# A nanobody interface on a bacterial helix-turn-helix protein

The target was a putative transcription regulator from Pseudomonadota that contains a helix-turn-helix domain, and the sequence used may be only one domain of the protein. The binding site spanned several helices and neighbouring loops.

Target sequence: MTQIRLITNEDDYQQALTRLDTLMDLDPPEESEAALELEALALLIQSYEKKHYAFPTDDVSVLDMIQFRMEQNNLTTKDMTAYLGSPSKVSEVLSGKRPLSLTMIKKLYHGLGIPAQLLLA

Starting nanobody (VHH) sequence: QLQLVESGGGLVQAGGSLRLSCTASGSWFMMGWFRQGPGKEREFVASIFSGSGKIYYADSVKGRFTISRDNAKNTLYLQMNSLKSEDTAVYYCAASLDYLLGERSAHWGKGTRVTVSS

Predicted starting complex, target first:
Amino acid sequence: MTQIRLITNEDDYQQALTRLDTLMDLDPPEESEAALELEALALLIQSYEKKHYAFPTDDVSVLDMIQFRMEQNNLTTKDMTAYLGSPSKVSEVLSGKRPLSLTMIKKLYHGLGIPAQLLLA
Amino acid sequence: QLQLVESGGGLVQAGGSLRLSCTASGSWFMMGWFRQGPGKEREFVASIFSGSGKIYYADSVKGRFTISRDNAKNTLYLQMNSLKSEDTAVYYCAASLDYLLGERSAHWGKGTRVTVSS
């Protein structure tokens, strides 16, 4: 794959999402070329999405998205232990006091379909 | 297919108040209000996220307008106080269903007219 290029249309966007999914599954070593590509793709994907988002004023936070997925799937804070670990970690993440670990990010991405570009920001 | 039905528009004197309502037929990620004044482009007024309830206002309406929701009725409200002639517009309810373009565009109501007389 050509390393990094702008996303200018829907086909580029879908290919970038597919590549992002592949990189998320590889669990690349920190500072490797694959890890750098993952971060760069997330930024490019987010840039494209902001241009095509109907509401011009708002960035979606990862916490906003976690709460939305909990509502969609009727998940309680107890259910979130499957993604975030111990009840204390769940409480701290949902209150914004604890950052997401890579393990949490991968589980949220694969389990709840939370966009990787949002999780990695 | 998400349906959005606005109500509450009307004629009001400057300094007065109105409350707009928008009832949604299904789930939404973000809802808000936009308005289009005579001869102007549509502009953002206010929005709310479904999950966190985080609220955003345009600078021109901060302190005068308040957005709120009734989850049991799946209804969004816009309380408009201290109305000015510049607030005269068709007010549109809008919603998006997900962050990642699960819908290609926002869903829009038909609009409700607000006229502020001096």

Every structure and outcome here was computed, and none rests on a binding measurement. Numbering is sequential along each chain, with no antibody scheme applied, and all mutations were in the binder.

The target's loops presented Tyr53, Phe55, Pro56, Val60 and Pro115, while its helices contributed Glu49 and a face bearing Asp64, Met65, Phe68 and Arg69. In the starting design, binder Phe29 lay against target Val60, Met65 and Phe68, and several binder side chains surrounded target Phe55. Binder Tyr99 hydrogen-bonded to target Glu49, and binder Asp98 formed a salt bridge with target Arg69.

## The helix face around Phe68 and Arg69

Trp28Leu with Phe29Trp was predicted to be damaging relative to the starting design. Binder Trp28 had only grazed target Phe68, whereas Phe29 had occupied the hydrophobic patch beside it. The variant could not be placed reliably on the target. An indole may have been too bulky for that patch, but the two mutations were not tested separately.

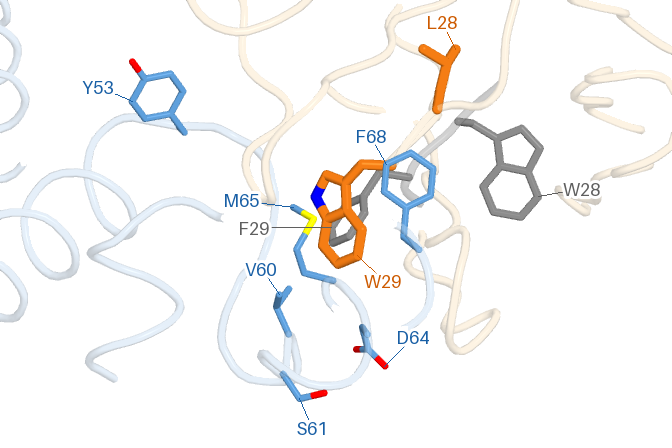
Trp28Leu and Phe29Trp near target Val60, Met65 and Phe68, with old side chains in gray, new ones in orange and target residues in blue. The close-ups each come from a single predicted structure, whose polar contacts are dashed; the text follows the consensus of the predictions, so the two can differ.

Asp98Glu with Glu103Asp was predicted to be tolerated, with no gain, so the starting design stayed. Both mutations preserved charge, and the longer binder Glu98 still paired with target Arg69. Binder position 103 went from having no stable partner to brushing target Tyr53, and binder Ser52 gained a backbone hydrogen bond with target Gln67.

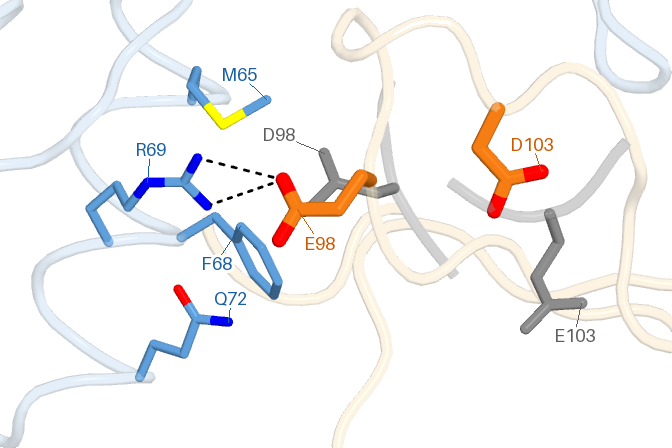
Asp98Glu and Glu103Asp, shown with target Met65, Phe68, Arg69 and Gln72.

The design carrying Asp98Ser and Ala106Leu was predicted to be damaging. Serine removed the charge that had paired with target Arg69, and leucine added bulk where alanine had just reached target Ala54. No dependable model of the complex emerged, leaving the cause open.

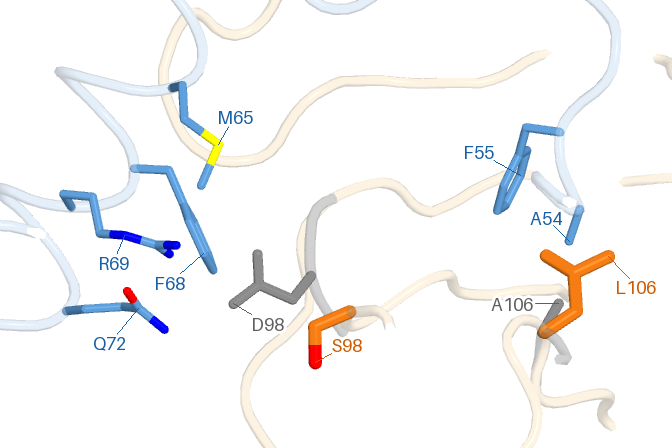
Asp98Ser and Ala106Leu laid onto the earlier design's pose, with target Ala54, Phe55 and Arg69.

Gly51Val with Gly102Thr was predicted to be strongly advantageous, and this became the best design so far. Binder Gly51 had only skimmed the helix, whereas valine rested against target Asp64, Gln67 and Phe68. Binder Thr102 met target Tyr53, where glycine had made no lasting contact. Both branched side chains plausibly filled empty space, though neither can be credited alone.

The binder also shifted, bringing its Ser27 and Leu97 onto target Phe68 and its Phe44 onto target Phe55. The salt bridge from binder Asp98 to target Arg69 was among the contacts lost, so a good design evidently did not require it.

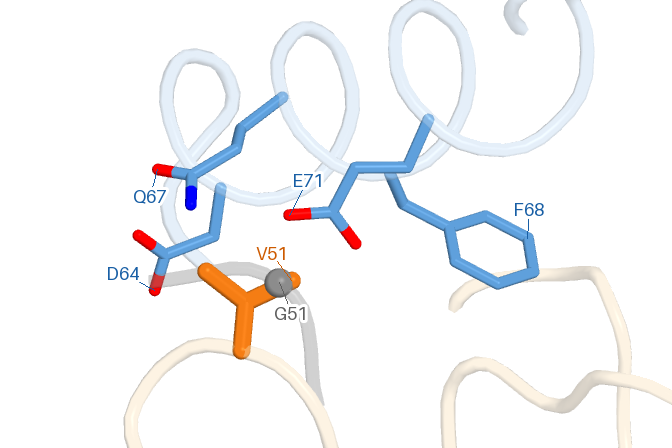
Gly51Val beside target Asp64, Gln67, Phe68 and Glu71.

On this new background, Phe29Leu with Phe49His was predicted to be damaging. Binder Leu29 kept target Val60, Met65 and Phe68 but no longer reached Asp64. Binder Phe49 had leaned on target Val60, which histidine only grazed. Binder Val51 also lost target Gln67 and Phe68. New contacts near target Thr57 apparently did not make up for the looser fit along the helix.

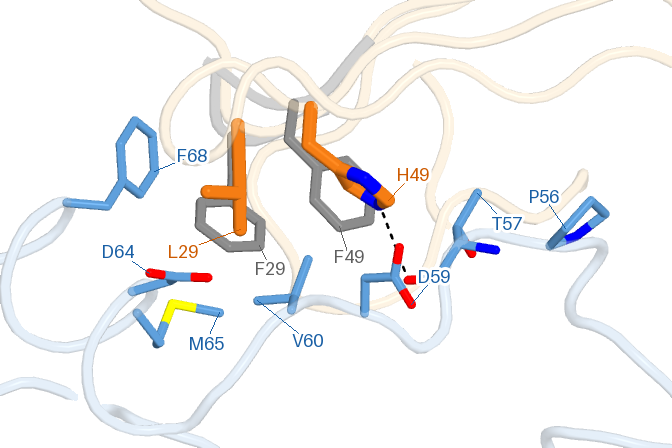
Phe29Leu and Phe49His with target Asp59, Val60, Asp64, Met65 and Phe68.

Combining Ser27Asn and Asp98Leu was predicted to be severely damaging. Binder Ser27 had sat against target Phe68, while Asp98 by now made only glancing contact with target Met65 and Pro115. The variant had no trustworthy docked position, and these modest earlier contacts did not explain so large an effect.

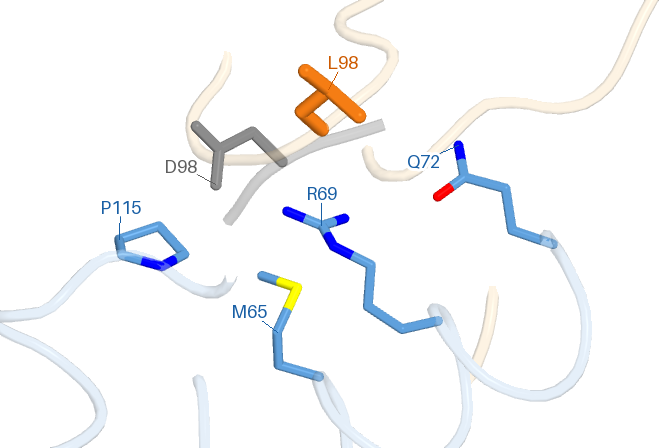
Asp98Leu near target Met65, Arg69, Gln72 and Pro115.

Phe49Leu with Leu97Asn was predicted to be tolerated, and the best design so far was unchanged. Binder Leu49 touched target Val60 more lightly than phenylalanine had. Binder Asn97, like leucine, lay against target Phe68 and kept the backbone hydrogen bond with Arg69. A main-chain bond needs no particular side chain, which may explain why a polar residue of similar size could stand in.

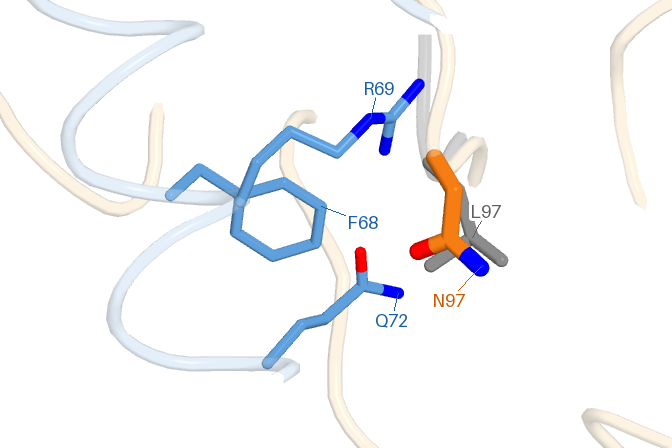
Leu97Asn beside target Phe68, Arg69 and Gln72.

## The loops around Asp59, Val60 and Pro115

Ser50Glu with Tyr56Arg was predicted to be damaging. Binder Tyr56 had covered target Pro56 and Asp59 and hydrogen-bonded to the latter, and arginine replaced this with a salt bridge to Asp59. Binder Ser50 had just reached target Phe68, whereas glutamate put a negative charge close to target Glu71. The binder moved, losing contacts with target Phe55, Asp64 and Phe68 while gaining others around Ala54. Charge repulsion, loss of the aromatic ring or both may have outweighed the new salt bridge.

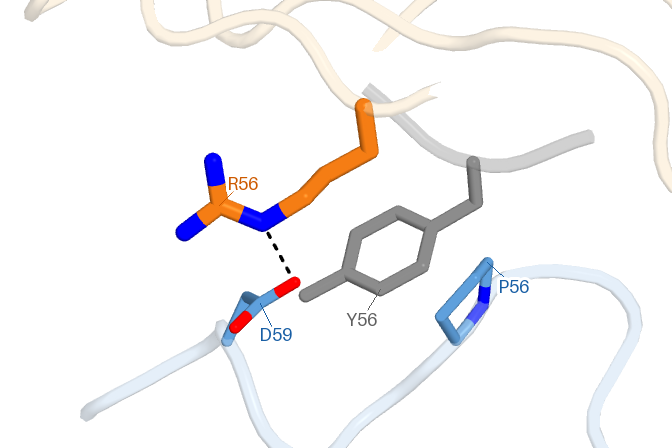
Tyr56Arg beside target Pro56 and Asp59.

The pairing of Phe49Pro and Tyr99Arg was predicted to be highly damaging. Binder Tyr99 had nestled among target Val60, Pro115 and Leu118 while hydrogen-bonding to Glu49 and Gln117, and binder Phe49 had also met target Val60. The complex could no longer be modelled with confidence. A flexible, charged arginine probably suited this partly hydrophobic pocket poorly, although proline may also have distorted the binder's backbone.

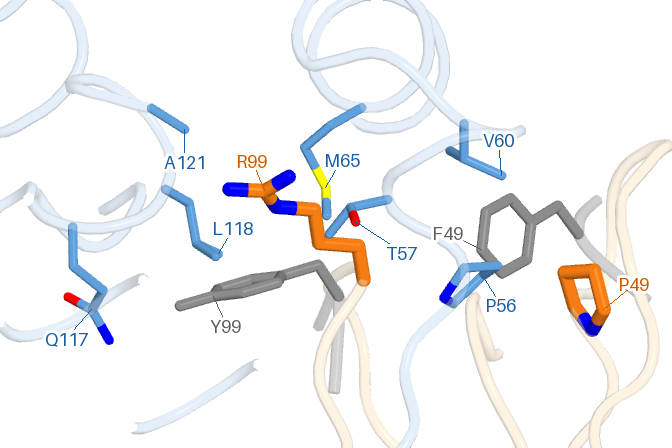
Phe49Pro and Tyr99Arg with target Pro56, Val60, Gln117 and Leu118.

## The helix from Asp64 to Gln72 and the rim at Gln14

Ser96Ala with Leu97Asn was predicted to be damaging. Neither serine nor alanine at binder position 96 had a stable target partner. This time binder Asn97 only brushed target Phe68 and Arg69, without the backbone hydrogen bond. Binder Phe44 lost target Phe55 and binder Tyr99 its bond to target Gln117, although binder Asp98 regained its salt bridge. Since Leu97Asn had been tolerated alongside Phe49Leu, Ser96 may have helped shape the binder's loop, but that remained an inference.

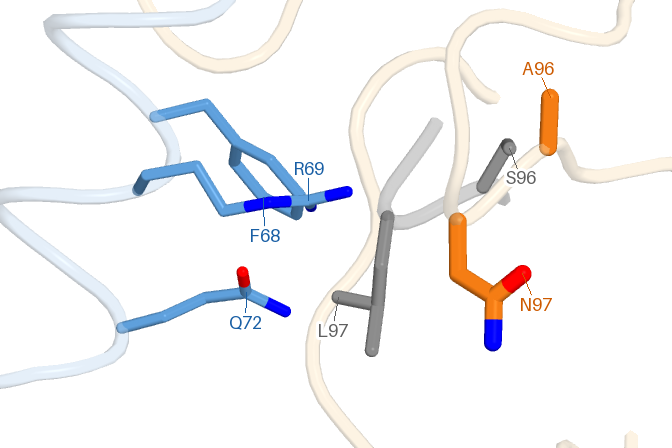
Ser96Ala and Leu97Asn near target Phe68, Arg69 and Gln72.

Together, Trp28Asp and Arg104Phe were predicted to be strongly damaging. Binder position 28 stayed at the fringe of target Phe68. Binder Arg104 had lain against target Gln14, whereas phenylalanine found no steady partner. Binder Ser27, Phe44 and Val51 also lost contacts with target Phe68, Phe55 and Asp64, respectively. The polar rim may have suited arginine better, or Trp28 may have supported the binder's own structure.

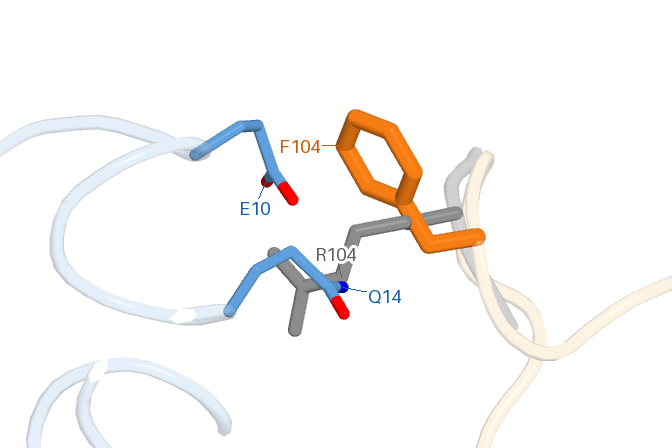
Arg104Phe near target Glu10 and Gln14, with the old binder laid onto the new pose.

Phe49Ile with Val51Lys was predicted to be tolerated and was not carried forward. Isoleucine preserved the contact with target Val60. Binder Lys51 still lay along target Asp64 and Phe68, exchanging the Gln67 contact for a salt bridge with Glu71, while binder Ser27 came off target Phe68. Lysine's hydrocarbon stem probably did much of valine's work, and the design showed no net gain despite the added charge pair.

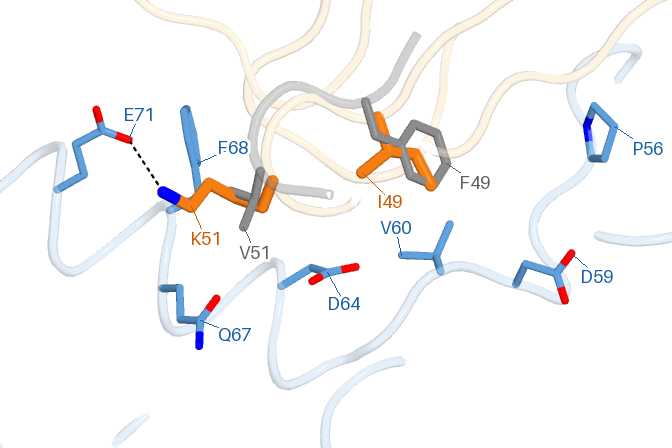
Phe49Ile and Val51Lys with target Val60, Asp64, Phe68 and Glu71.

Phe49Ile with Leu97Trp was predicted to be advantageous, and both mutations joined the best design so far. Isoleucine again held target Val60. Binder Trp97 kept the contact with target Phe68 and the backbone bond with Arg69, and extended its packing across Arg69 and Gln72. Binder Ser27 traded target Phe68 for a hydrogen bond to Gln72, and binder Leu100 reached target Thr57. The broad indole was the likelier source of the gain, since it covered more of the helix, but it was never introduced alone.

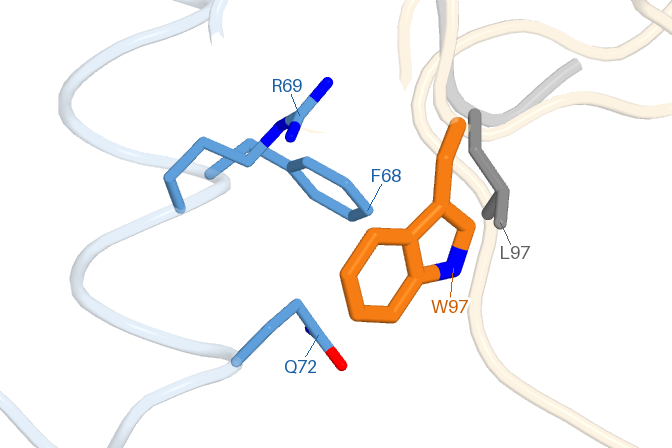
Leu97Trp beside target Phe68, Arg69 and Gln72.

Against that design, Val51Gly with Arg104Ile was predicted to be severely damaging. Glycine gave up valine's packing against target Asp64, Gln67 and Phe68, leaving only faint contact with Gln67 and Glu71. Binder Ile104 met target Glu10 in place of Gln14. The binder shifted, its Phe44 sliding from target Ala54 and Phe55 to Pro56 and its Ser27 losing the bond to target Gln72. This fitted a need for a side chain at position 51, although losing Arg104 could also have contributed.

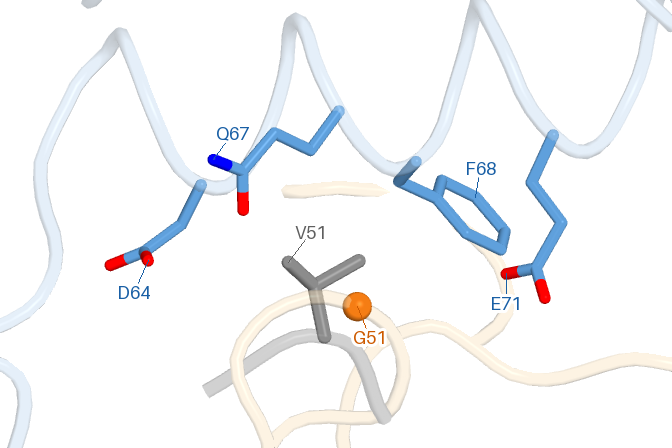
Val51Gly beside target Asp64, Gln67, Phe68 and Glu71.

## The surface around Glu49, Phe55 and Gln117

Trp97Asn with Leu100Asn was predicted to be damaging. Binder Asn97 retained target Phe68 and the backbone bond but lost the packing over Arg69 and Gln72. Binder Leu100 had spanned target Glu49, Tyr53, Phe55 and Thr57, whereas asparagine reached only Phe55. Reduced hydrophobic coverage at either position could have accounted for the result.

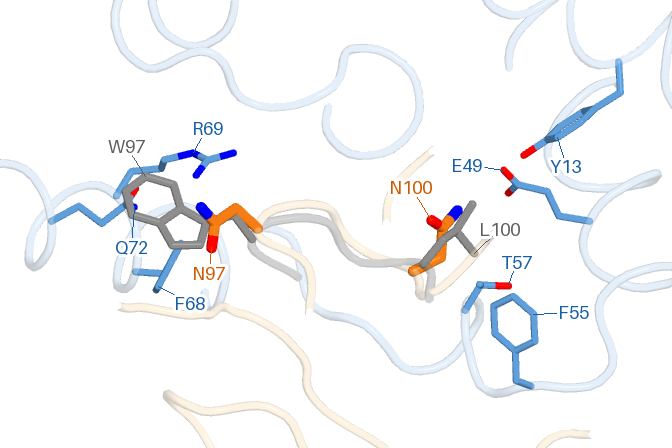
Trp97Asn and Leu100Asn with target Glu49, Phe55, Thr57, Phe68, Arg69 and Gln72.

A design with Trp97Asn and Tyr99Asn was predicted to be damaging as well. Binder Asn97 kept only its backbone bond with target Arg69, and binder Ser27 returned from target Gln72 to Phe68. Binder Asn99 lost tyrosine's hydrogen bonds to target Glu49 and Gln117 and merely skirted Met65 and Pro115. Asparagine can hydrogen-bond, but it was probably too short to reach those partners or fill the pocket.

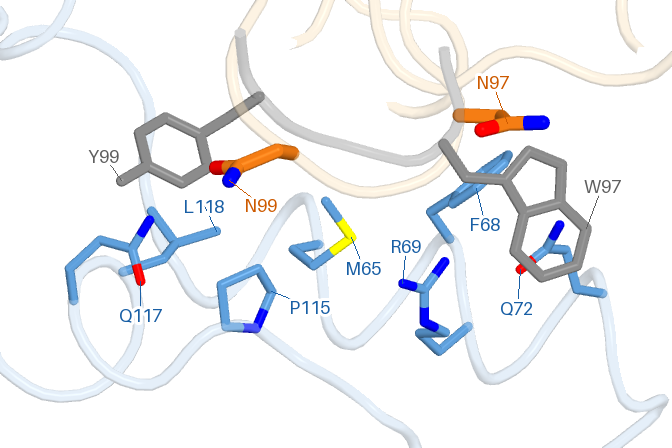
Trp97Asn and Tyr99Asn with target Met65, Arg69, Pro115, Gln117 and Leu118.

Tyr99His with Leu100Trp was predicted to be damaging. Binder His99 kept much of tyrosine's packing, against target Val60, Pro115, Gln117 and Leu118, but formed neither of its hydrogen bonds. Binder Trp100 made its own bond to target Glu49 and stayed on Tyr53 and Phe55, while losing Thr57. This suggested that tyrosine's hydroxyl mattered in addition to its ring, though the bulk of tryptophan may have played a part.

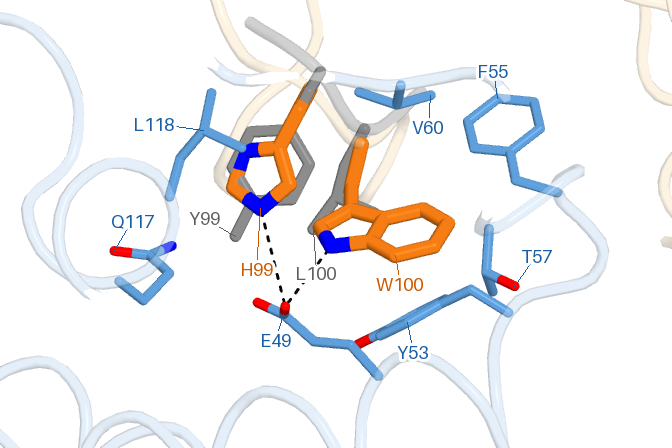
Tyr99His and Leu100Trp with target Glu49, Tyr53, Phe55, Val60 and Gln117.

## The interface as a whole

The best design overall carried Phe49Ile, Gly51Val, Leu97Trp and Gly102Thr. Together these mutations were predicted to be strongly advantageous over the starting design, and the interface was modelled with confidence.

Final nanobody sequence: QLQLVESGGGLVQAGGSLRLSCTASGSWFMMGWFRQGPGKEREFVASIISVSGKIYYADSVKGRFTISRDNAKNTLYLQMNSLKSEDTAVYYCAASWDYLLTERSAHWGKGTRVTVSS

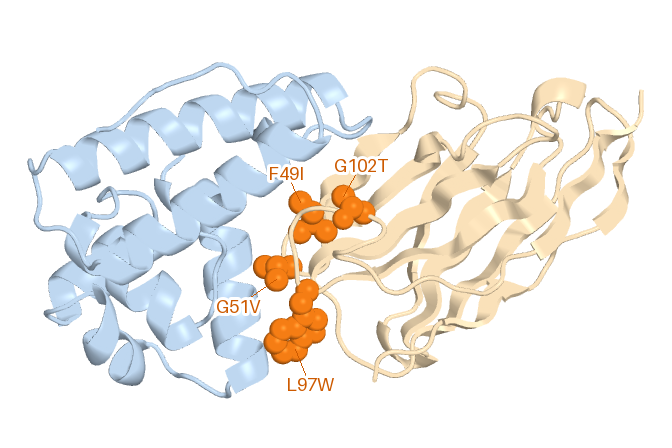
The whole final complex, with the target in pale blue, the binder in pale orange and the side chains that differ from the start as orange spheres.

The predictions favored broad coverage of the helix around target Phe68, with phenylalanine at binder position 29, a large aromatic at 97, and valine or another side chain with a hydrocarbon stem at 51. At binder position 99 they favored tyrosine, which both filled the pocket by target Pro115 and bonded to Glu49 and Gln117. The target's Tyr53 and Phe55 were covered by binder Phe44, Leu100 and Thr102. Binder position 49, beside target Val60, accepted phenylalanine, leucine or isoleucine, and the favored designs retained binder Tyr56, Ser96 and Arg104.

The predictions disfavored designs with glycine at binder position 51, an acid at 50 near target Glu71, histidine or proline at 49, serine or leucine at 98, or the replacements tried at 28, 29, 99 and 100. No design that added a salt bridge improved on the best design so far. Because mutations came in pairs, each of these preferences was an inference, but overall the predictions favored close hydrophobic and aromatic packing, supported by well-placed hydrogen bonds.